Substitutions in a minibinder against a BTB domain-containing protein

The target is a BTB domain-containing protein from the fungal family Gigasporaceae, and the sequence used may be a single domain of it. The binding site is almost entirely helical and mixes aromatic, aliphatic and acidic side chains.

Target sequence: MSTKSLPPIQPIPDLQSSSTISNNCHKSNNIPDNYALHYLRSVGHEHFNNKETATVELQLEGFPNDPFYIHREYLVIQSTYFRDLFQNLKQSDLVIIEVPSPETFSDVLEWLYTGNSDKFYDSMTEYNWHEIWENVEFLGLGIEAKTVCMAFYQEVIDV

Starting minibinder, 63 residues: MPRYRLRMTFRDIENPEEFAREFDRGLRAAARLPSKRERLRALEAIIRAGLENGITVRLERLN

The predicted pose of the binder on its target:
């Protein structure tokens, strides 16, 4: 196995603690790394789009007849968009949103529940990958989701 | 038919063109690893290092 090489990178400036002595300034855009996400994903296939266990009906603007049945915890832990949204809609049973690509949203939502990066990768095509990227960015997902998109990009698009 | 690419932009880096070439070389080397698990792991490490040093990745329409 060849050793990967990383580009030369300058260190983060020493003034990272200018007004804050603790250096908890995380420069990465990763999602929270905790035990809860692992547990949620271990049972996510049982809960994805499960009307019996969901607490919120999510509709995409323009598609009122194709609702998603969702669970706040899967979304707020991984998505800055949903974290902000549900902070303002604490007890809503019905939520309507607009996303860059309604057609690919279900694939992203399933990944949020399962963490199945192989299936997420396989849902991408040369025609829809950029729409999936737009949804990932819009939802404020972390580096894990972006990495799957970039792997597809490198292997299929950037040839 | 519109075409798209992922474009990297760099802030506060002394030699951004050289950094971009080495970063891209790293990404391509990771893509040649034999298993999907190894490729995703290596790619995530490279991208995380880039983001911590001011790299952003943006979708760009070419036509």
């Amino acid at each position: 196995m060849s050793t990967k090489s990383l580009p030369p990178i300058q260190p983060i400036p020493d003034l990272q603690s200018s007004s804050t002595i603790s250096n908890n300034c995380h420069k990465s855009n990763n999602i929270p790394d905790n035990y809860a996400l692992h547990y949620l994903r271990s049972v996510g296939h049982e809960h994805f789009n499960n009307k019996e266990t969901a607490t919120v009906e999510l509709q995409l603007e323009g598609f009122p007849n194709d609702p998603f049945y969702i669970h706040r915890e899967y979304l707020v832990i991984q998505s800055t968009y949903f974290r902000d949204l549900f902070q303002n809609l604490k007890q809503s049973d019905l939520v309507i949103i607009e996303v860059p690509s309604p057609e690919t949203f279900s694939d992203v939502l399933e990944w949020l529940y399962t963490g199945n990066s192989d299936k997420f990768y396989d849902s991408m095509t040369e025609y829809n990958w950029h729409e999936i990227w737009e949804n990932v960015e819009f939802l404020g997902l972390g580096i894990e989701a972006k990495t799957v998109c970039m792997a597809f990009y490198q292997e299929v698009i950037d040839v | 038919m519109p075409r798209y690419r992922l474009r990297m932009t760099f802030r506060d880096i002394e030699n951004p063109e050289e950094f971009a070439r080495e970063f891209d070389r790293g990404l391509r080397a990771a893509a040649r690893l034999p298993s999907k698990r190894e490729r995703l792991r290596a790619l995530e490490a490279i991208i995380r290092a880039g983001l911590e040093n001011g790299i952003t990745v943006r979708l760009e329409r070419l036509n």

Every structure and outcome here reflects how a prediction model sees the interface, and none is a laboratory measurement.

The starting binder meets the target mainly through two strands and its second helix. Strand residues Y4, L6, V57 and L59 cover a patch that includes target W129, W133, M150 and Y153. The helix lies along target I143, T147 and A151, with basic residues near target D118 and E155. Each round makes one substitution in the running best, and only an improvement is carried forward.

Round 1 makes F23E in the first helix, which is computed to be unfavorable. Neither side chain keeps a steady contact with the target, so the interface does not explain the loss. Replacing an aromatic ring with a charge may disturb the binder's own packing.

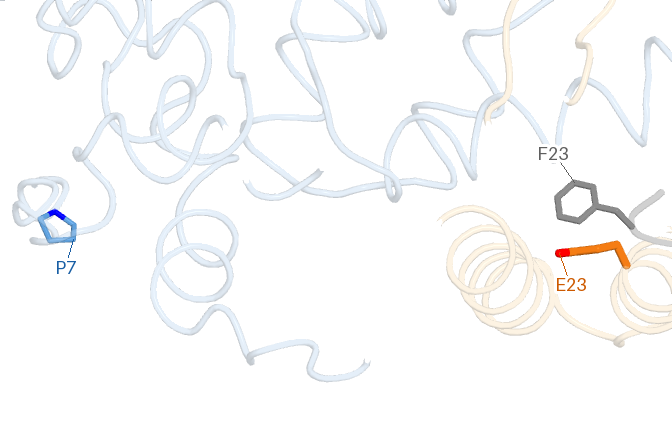
F23E is shown with target P7, with the old side chain in gray, the new one in orange and the target in blue. Only one of the repeated predictions is pictured each time, with dashes for its possible hydrogen bonds; the discussion ignores those that don't recur across predictions.

Round 2 introduces K36D in the second helix and gives a large predicted loss. The lysine rests against target D118, whereas the aspartate variant cannot be placed with confidence. A likely cause is that reversing the charge sets one carboxylate against another, although no reliable structure confirms this.

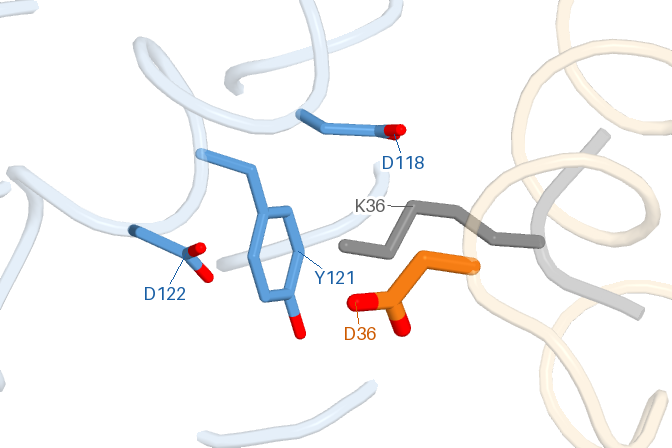
K36D is shown with target D118, Y121 and D122.

In round 3, R48Q in the second helix leaves the score about level. The pose shifts, but glutamine lies against target I143 as arginine does, which suggests that this contact does not need a positive charge. The starting design remains the running best.

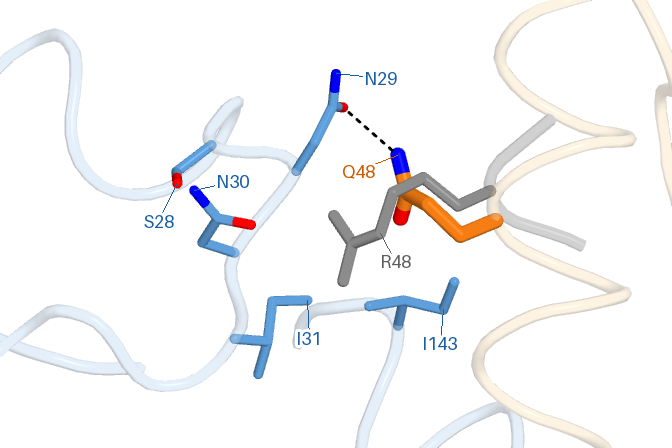
R48Q appears with target I143 and the segment from S28 to I31.

Round 4 makes L43Y, also in the second helix, and the variant is superior by the score. Leucine contacts target A151, and tyrosine keeps that contact while reaching target E155 and forming a hydrogen bond with it. A ring tipped with a hydroxyl plausibly suits a spot where a small nonpolar residue adjoins an acid.

The pose also shifts. Binder P2 meets target H130, binder L59 meets target M150, and binder Y4 gains a backbone hydrogen bond to target Y153. Meanwhile, binder R5 eases away from target Y153, and binder L6 leaves target W129 and W133. L43Y is carried forward.

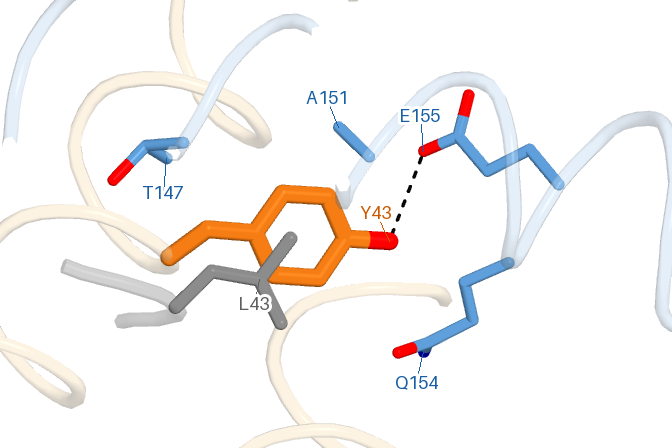
L43Y is shown with target T147, A151, Q154 and E155.

In round 5, P2Y in the N-terminal loop is inferior by the score. Proline sits against target H130, but tyrosine finds no lasting partner, and binder M1 loses target Y127 as the pose moves. The rigid proline may help to position this end of the chain.

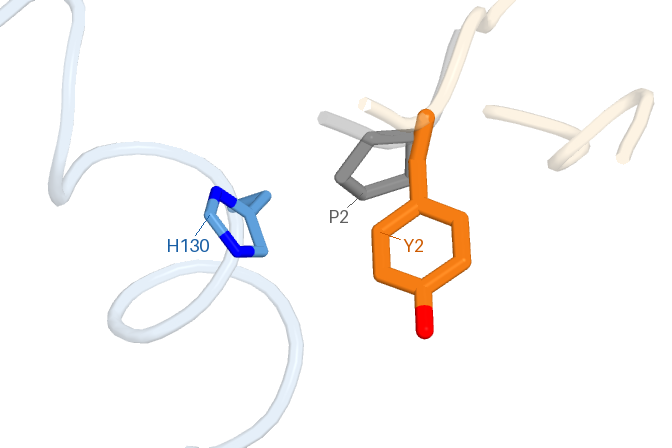
P2Y is drawn with target H130.

Round 6 tests R5M in the first strand, with no appreciable predicted change. Both side chains only graze target Y153, so exchanging a charged group for a nonpolar one probably has little to act on. Arginine stays.

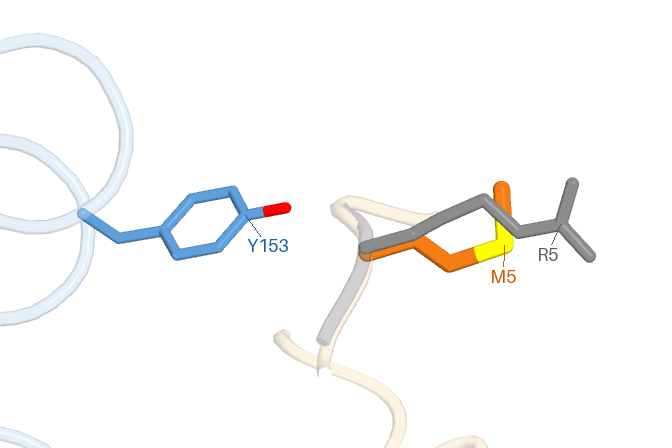
R5M appears with target Y153.

The substitution in round 7, L51Y in the second helix, is computed to be neutral. Tyrosine takes over the leucine's contact with target I143 and adds no new partner. The larger ring seems to be accommodated without benefit and is not kept.

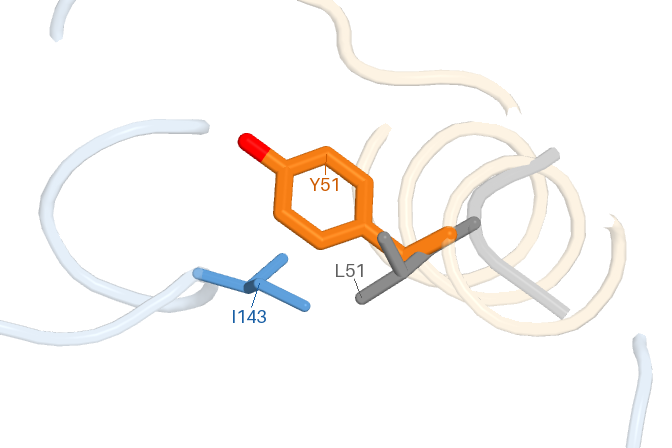
L51Y is shown with target I143, with the old binder overlaid on the new pose.

Round 8 places L6S in the first strand and is computed to be strongly unfavorable. In the running best, leucine nestles against target M150 and Y153, while serine holds no steady contact. The pose shifts, and binder M1, P2 and E44 lose target Y127, H130 and E144, respectively. A small polar side chain appears unable to cover this nonpolar surface, and the disturbance spreads beyond it.

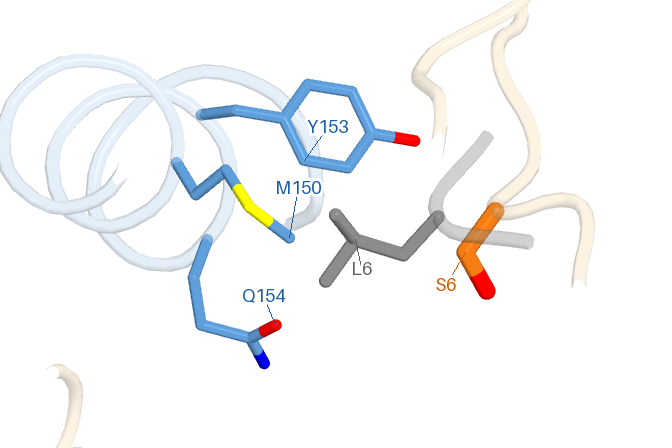
L6S is drawn with target M150, Y153 and Q154.

In round 9, P2W produces a predicted loss. Tryptophan preserves the proline's contact with target H130 and adds a hydrogen bond to it, yet binder M1 again parts from target Y127. Both aromatic replacements therefore fare worse, whether or not they engage the histidine. The loop shape set by proline may matter more than an added bond.

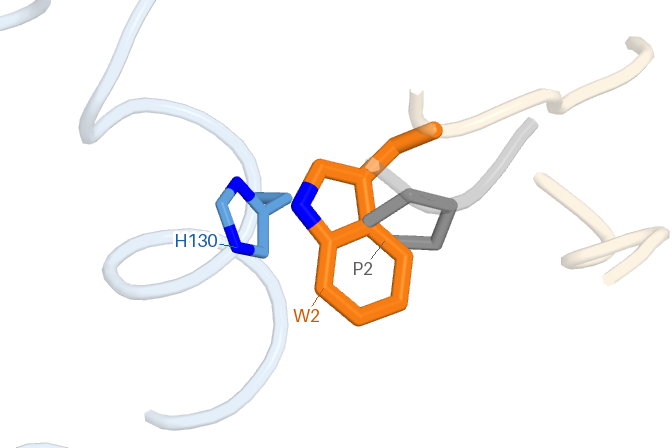
P2W appears with target H130, with the old binder superimposed on the new pose.

Round 10 makes M1R at the N-terminus and yields a predicted gain. Methionine contacts target Y127 and H130, while arginine contacts only Y127. Its flat, cationic end is generally a good partner for an aromatic ring, but the benefit may also come from the shifted pose, in which binder L6 regains target W129 and W133 and binder R5 returns to target Y153.

The same shift ends a close approach of like charges between binder E44 and target E144. It also removes the contact of binder P2 with target H130 and the backbone hydrogen bond from binder Y4 to target Y153. The running best now carries M1R and L43Y.

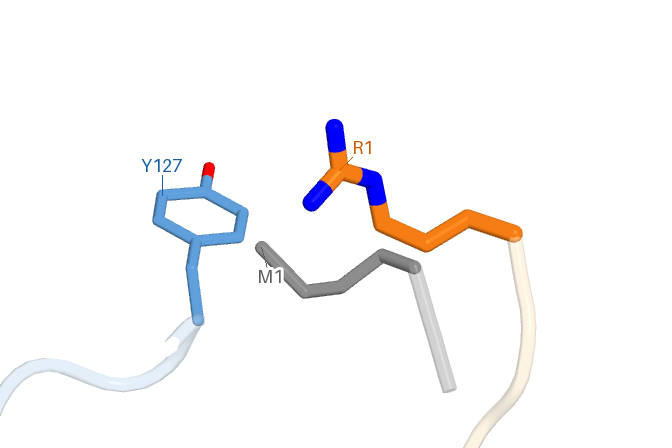
M1R is shown with target Y127, with the old binder laid over the new pose.

In round 11, R39N in the second helix is far inferior by the score. Arginine lies against target E155 and forms a salt bridge with it, whereas asparagine offers only a hydrogen bond. The salt bridge between binder K36 and target D118 also disappears as the pose shifts. A short, neutral donor seems a poor substitute for a long, positive side chain here.

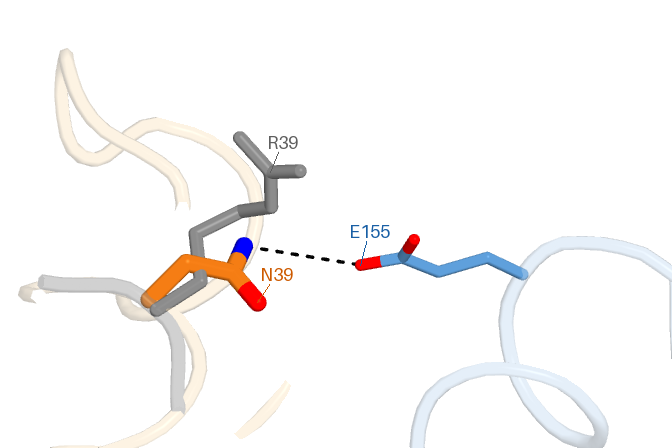
R39N is drawn with target E155, with the old binder overlaid on the new pose.

Round 12 tests R48K, which gives neither a predicted gain nor a loss. Lysine only brushes target I143 and T147, where arginine sits firmly against I143. In the shifted pose, binder L40 gains target Y121 and E155, and binder I47 gains target A151. Binder R1, R5 and K36 lose their packing against target Y127, Y153 and D118, respectively. These changes may offset one another, and the running best is unchanged.

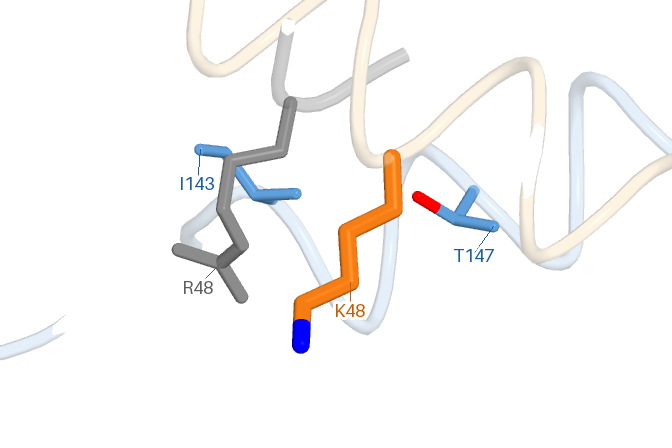
R48K appears with target I143 and T147.

Round 13 introduces E44G in the second helix and is computed to be unfavorable. Glutamate leans on target I143 and T147, while glycine makes only a marginal contact with T147. The loss probably reflects the missing side chain, and glycine's flexibility may also weaken the helix.

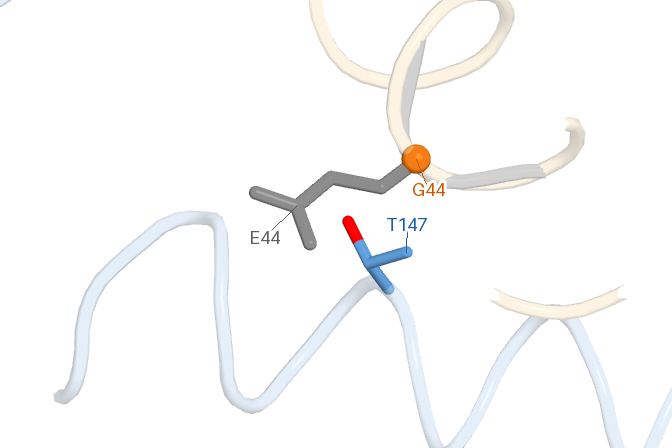
E44G is shown with target T147, with the old binder superimposed on the new pose.

In round 14, L6H brings a large predicted loss. Leucine now contacts target W129, W133, M150 and Y153. Histidine keeps W129 and Y153, including the backbone hydrogen bond to Y153, but gives up W133 and M150. Binder R5, Y43 and E44 also lose target Y153, Q154 and I143, respectively. Since histidine is similar to leucine in bulk, its polarity is a plausible cause, as with serine.

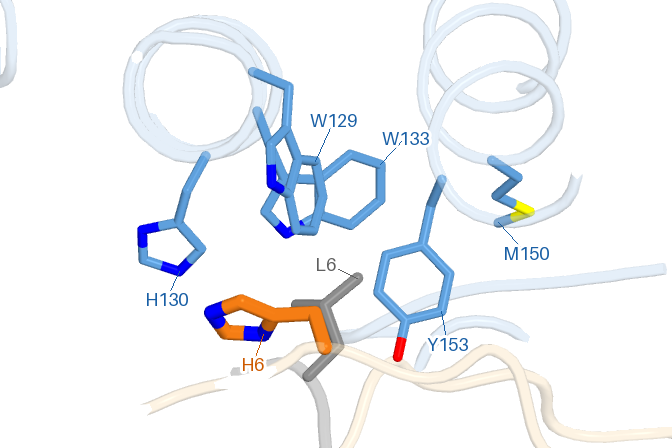
L6H is drawn with target W129, H130, W133, M150 and Y153.

Round 15 makes L6F, and the variant is about equal to the running best by the score. Phenylalanine contacts target W129, W133, M150 and Y153 just as leucine does, although the backbone hydrogen bond to Y153 is absent. Taken with the histidine result, this suggests that nonpolar coverage matters more than that bond. Leucine is retained.

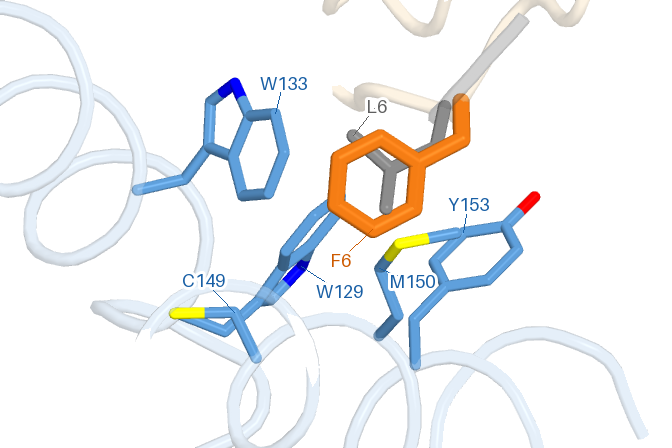
L6F appears with target W129, W133, C149, M150 and Y153.

The substitution in round 16, R39A, is computed to be strongly unfavorable. Alanine has no steady contact with the target, so both the packing and the salt bridge with target E155 are gone. Binder R1 also loses target Y127, and binder K36 loses target Y121. The two replacements for R39 together point to the charge pair as an anchor for the helix.

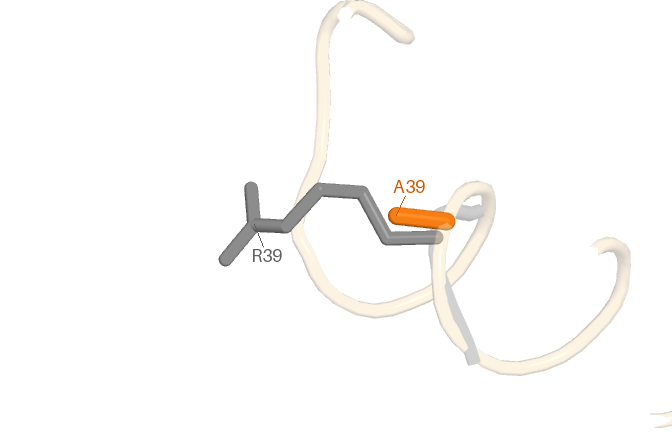
R39A is shown with the old binder laid over the new pose and no target residue near enough to draw.

In round 17, L6A is inferior by the score. Alanine loses target W129 but retains W133, M150 and Y153, along with the backbone hydrogen bond. In the shifted pose, binder L59 gains a backbone hydrogen bond to target E137, and binder R1 leaves target Y127. The penalty is milder than for serine or histidine, consistent with a side chain that has suitable chemistry but too little volume.

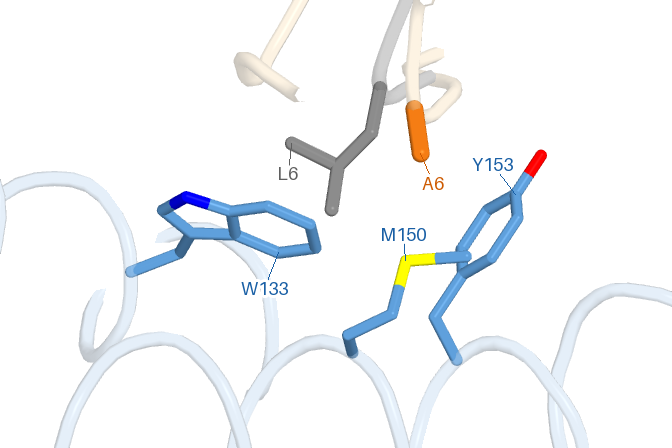
L6A is drawn with target W133, M150 and Y153, with the old binder overlaid on the new pose.

Round 18 places R28N in the first helix and is computed to be neutral. Arginine has no persistent target partner, while asparagine forms a hydrogen bond with target Q154. Such a bond may be worth little if it merely replaces bonds to water. The substitution is not carried forward.

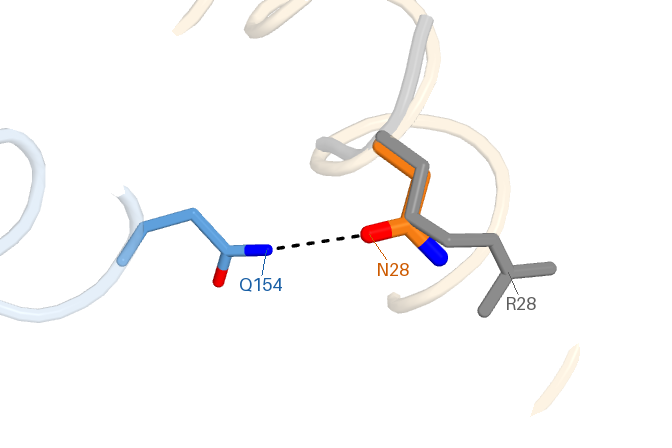
R28N appears with target Q154.

In round 19, E44Q is computed to be favorable. Glutamate contacts target I143 and T147, whereas glutamine gives up I143 and adds a hydrogen bond to its contact with T147. Unlike glycine, it removes the negative charge while preserving the side chain's length, which may suit a threonine with the acidic target E144 nearby.

The helix also settles differently. Binder R37 forms a salt bridge with target D118, while binder K36 loses its packing and salt bridge there, and binder L40 moves from target S117 to D118 and Y121. The local bond and this rearrangement cannot be separated as causes. E44Q joins the running best.

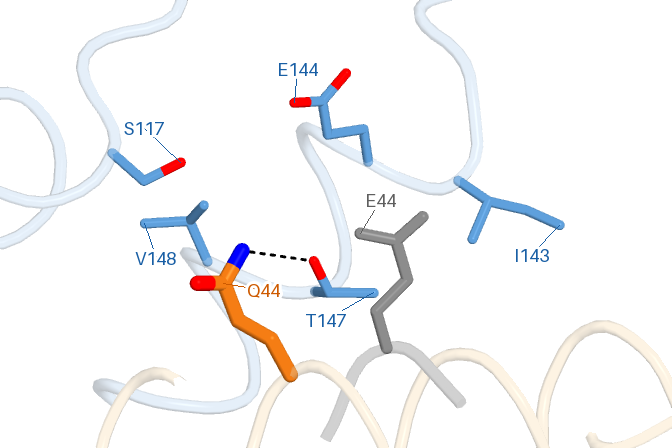
E44Q is shown with target S117, I143, E144, T147 and V148.

The best design overall combines M1R, L43Y and E44Q. It is far superior to the start by the score, and its interface is predicted with confidence.

Final sequence: RPRYRLRMTFRDIENPEEFAREFDRGLRAAARLPSKRERLRAYQAIIRAGLENGITVRLERLN

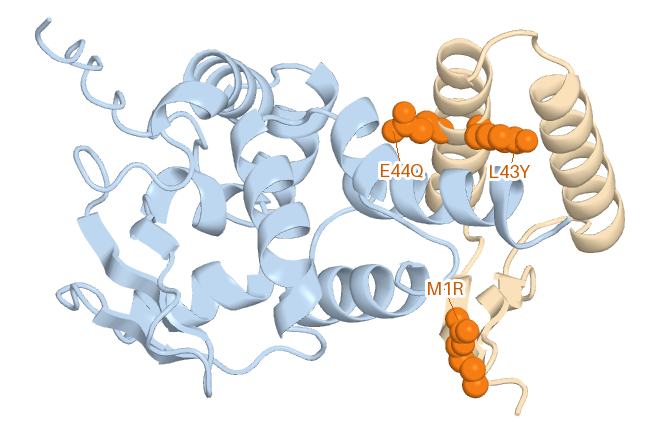
The final complex is shown with the target in pale blue, the binder in pale orange and the side chains that differ from the start as orange spheres.

The predictions favor a binder that covers the target's nonpolar patch and pairs with its acids. Binder position 6 does best with a sizeable hydrophobic side chain, leucine or phenylalanine, against target W129, W133, M150 and Y153. Binder Y4, I47, V57 and L59 also contact this patch, although they are not varied. At target E155, the preferred arrangement is a salt bridge from binder R39 and a hydrogen bond from binder Y43. Glutamine is favored at binder position 44, facing target T147, and arginine at position 1, beside target Y127. In the final model, binder K36 pairs with target D122, and binder R37 and R41 pair with target D118.

The predictions disfavor polar or very small residues at binder position 6, short neutral residues at 39, an acid at 23 or 36, glycine at 44 and large aromatics in place of P2. Binder positions 5, 28, 48 and 51 tolerate the substitutions tried but gain nothing from them, and an added hydrogen bond does not by itself ensure better predicted binding.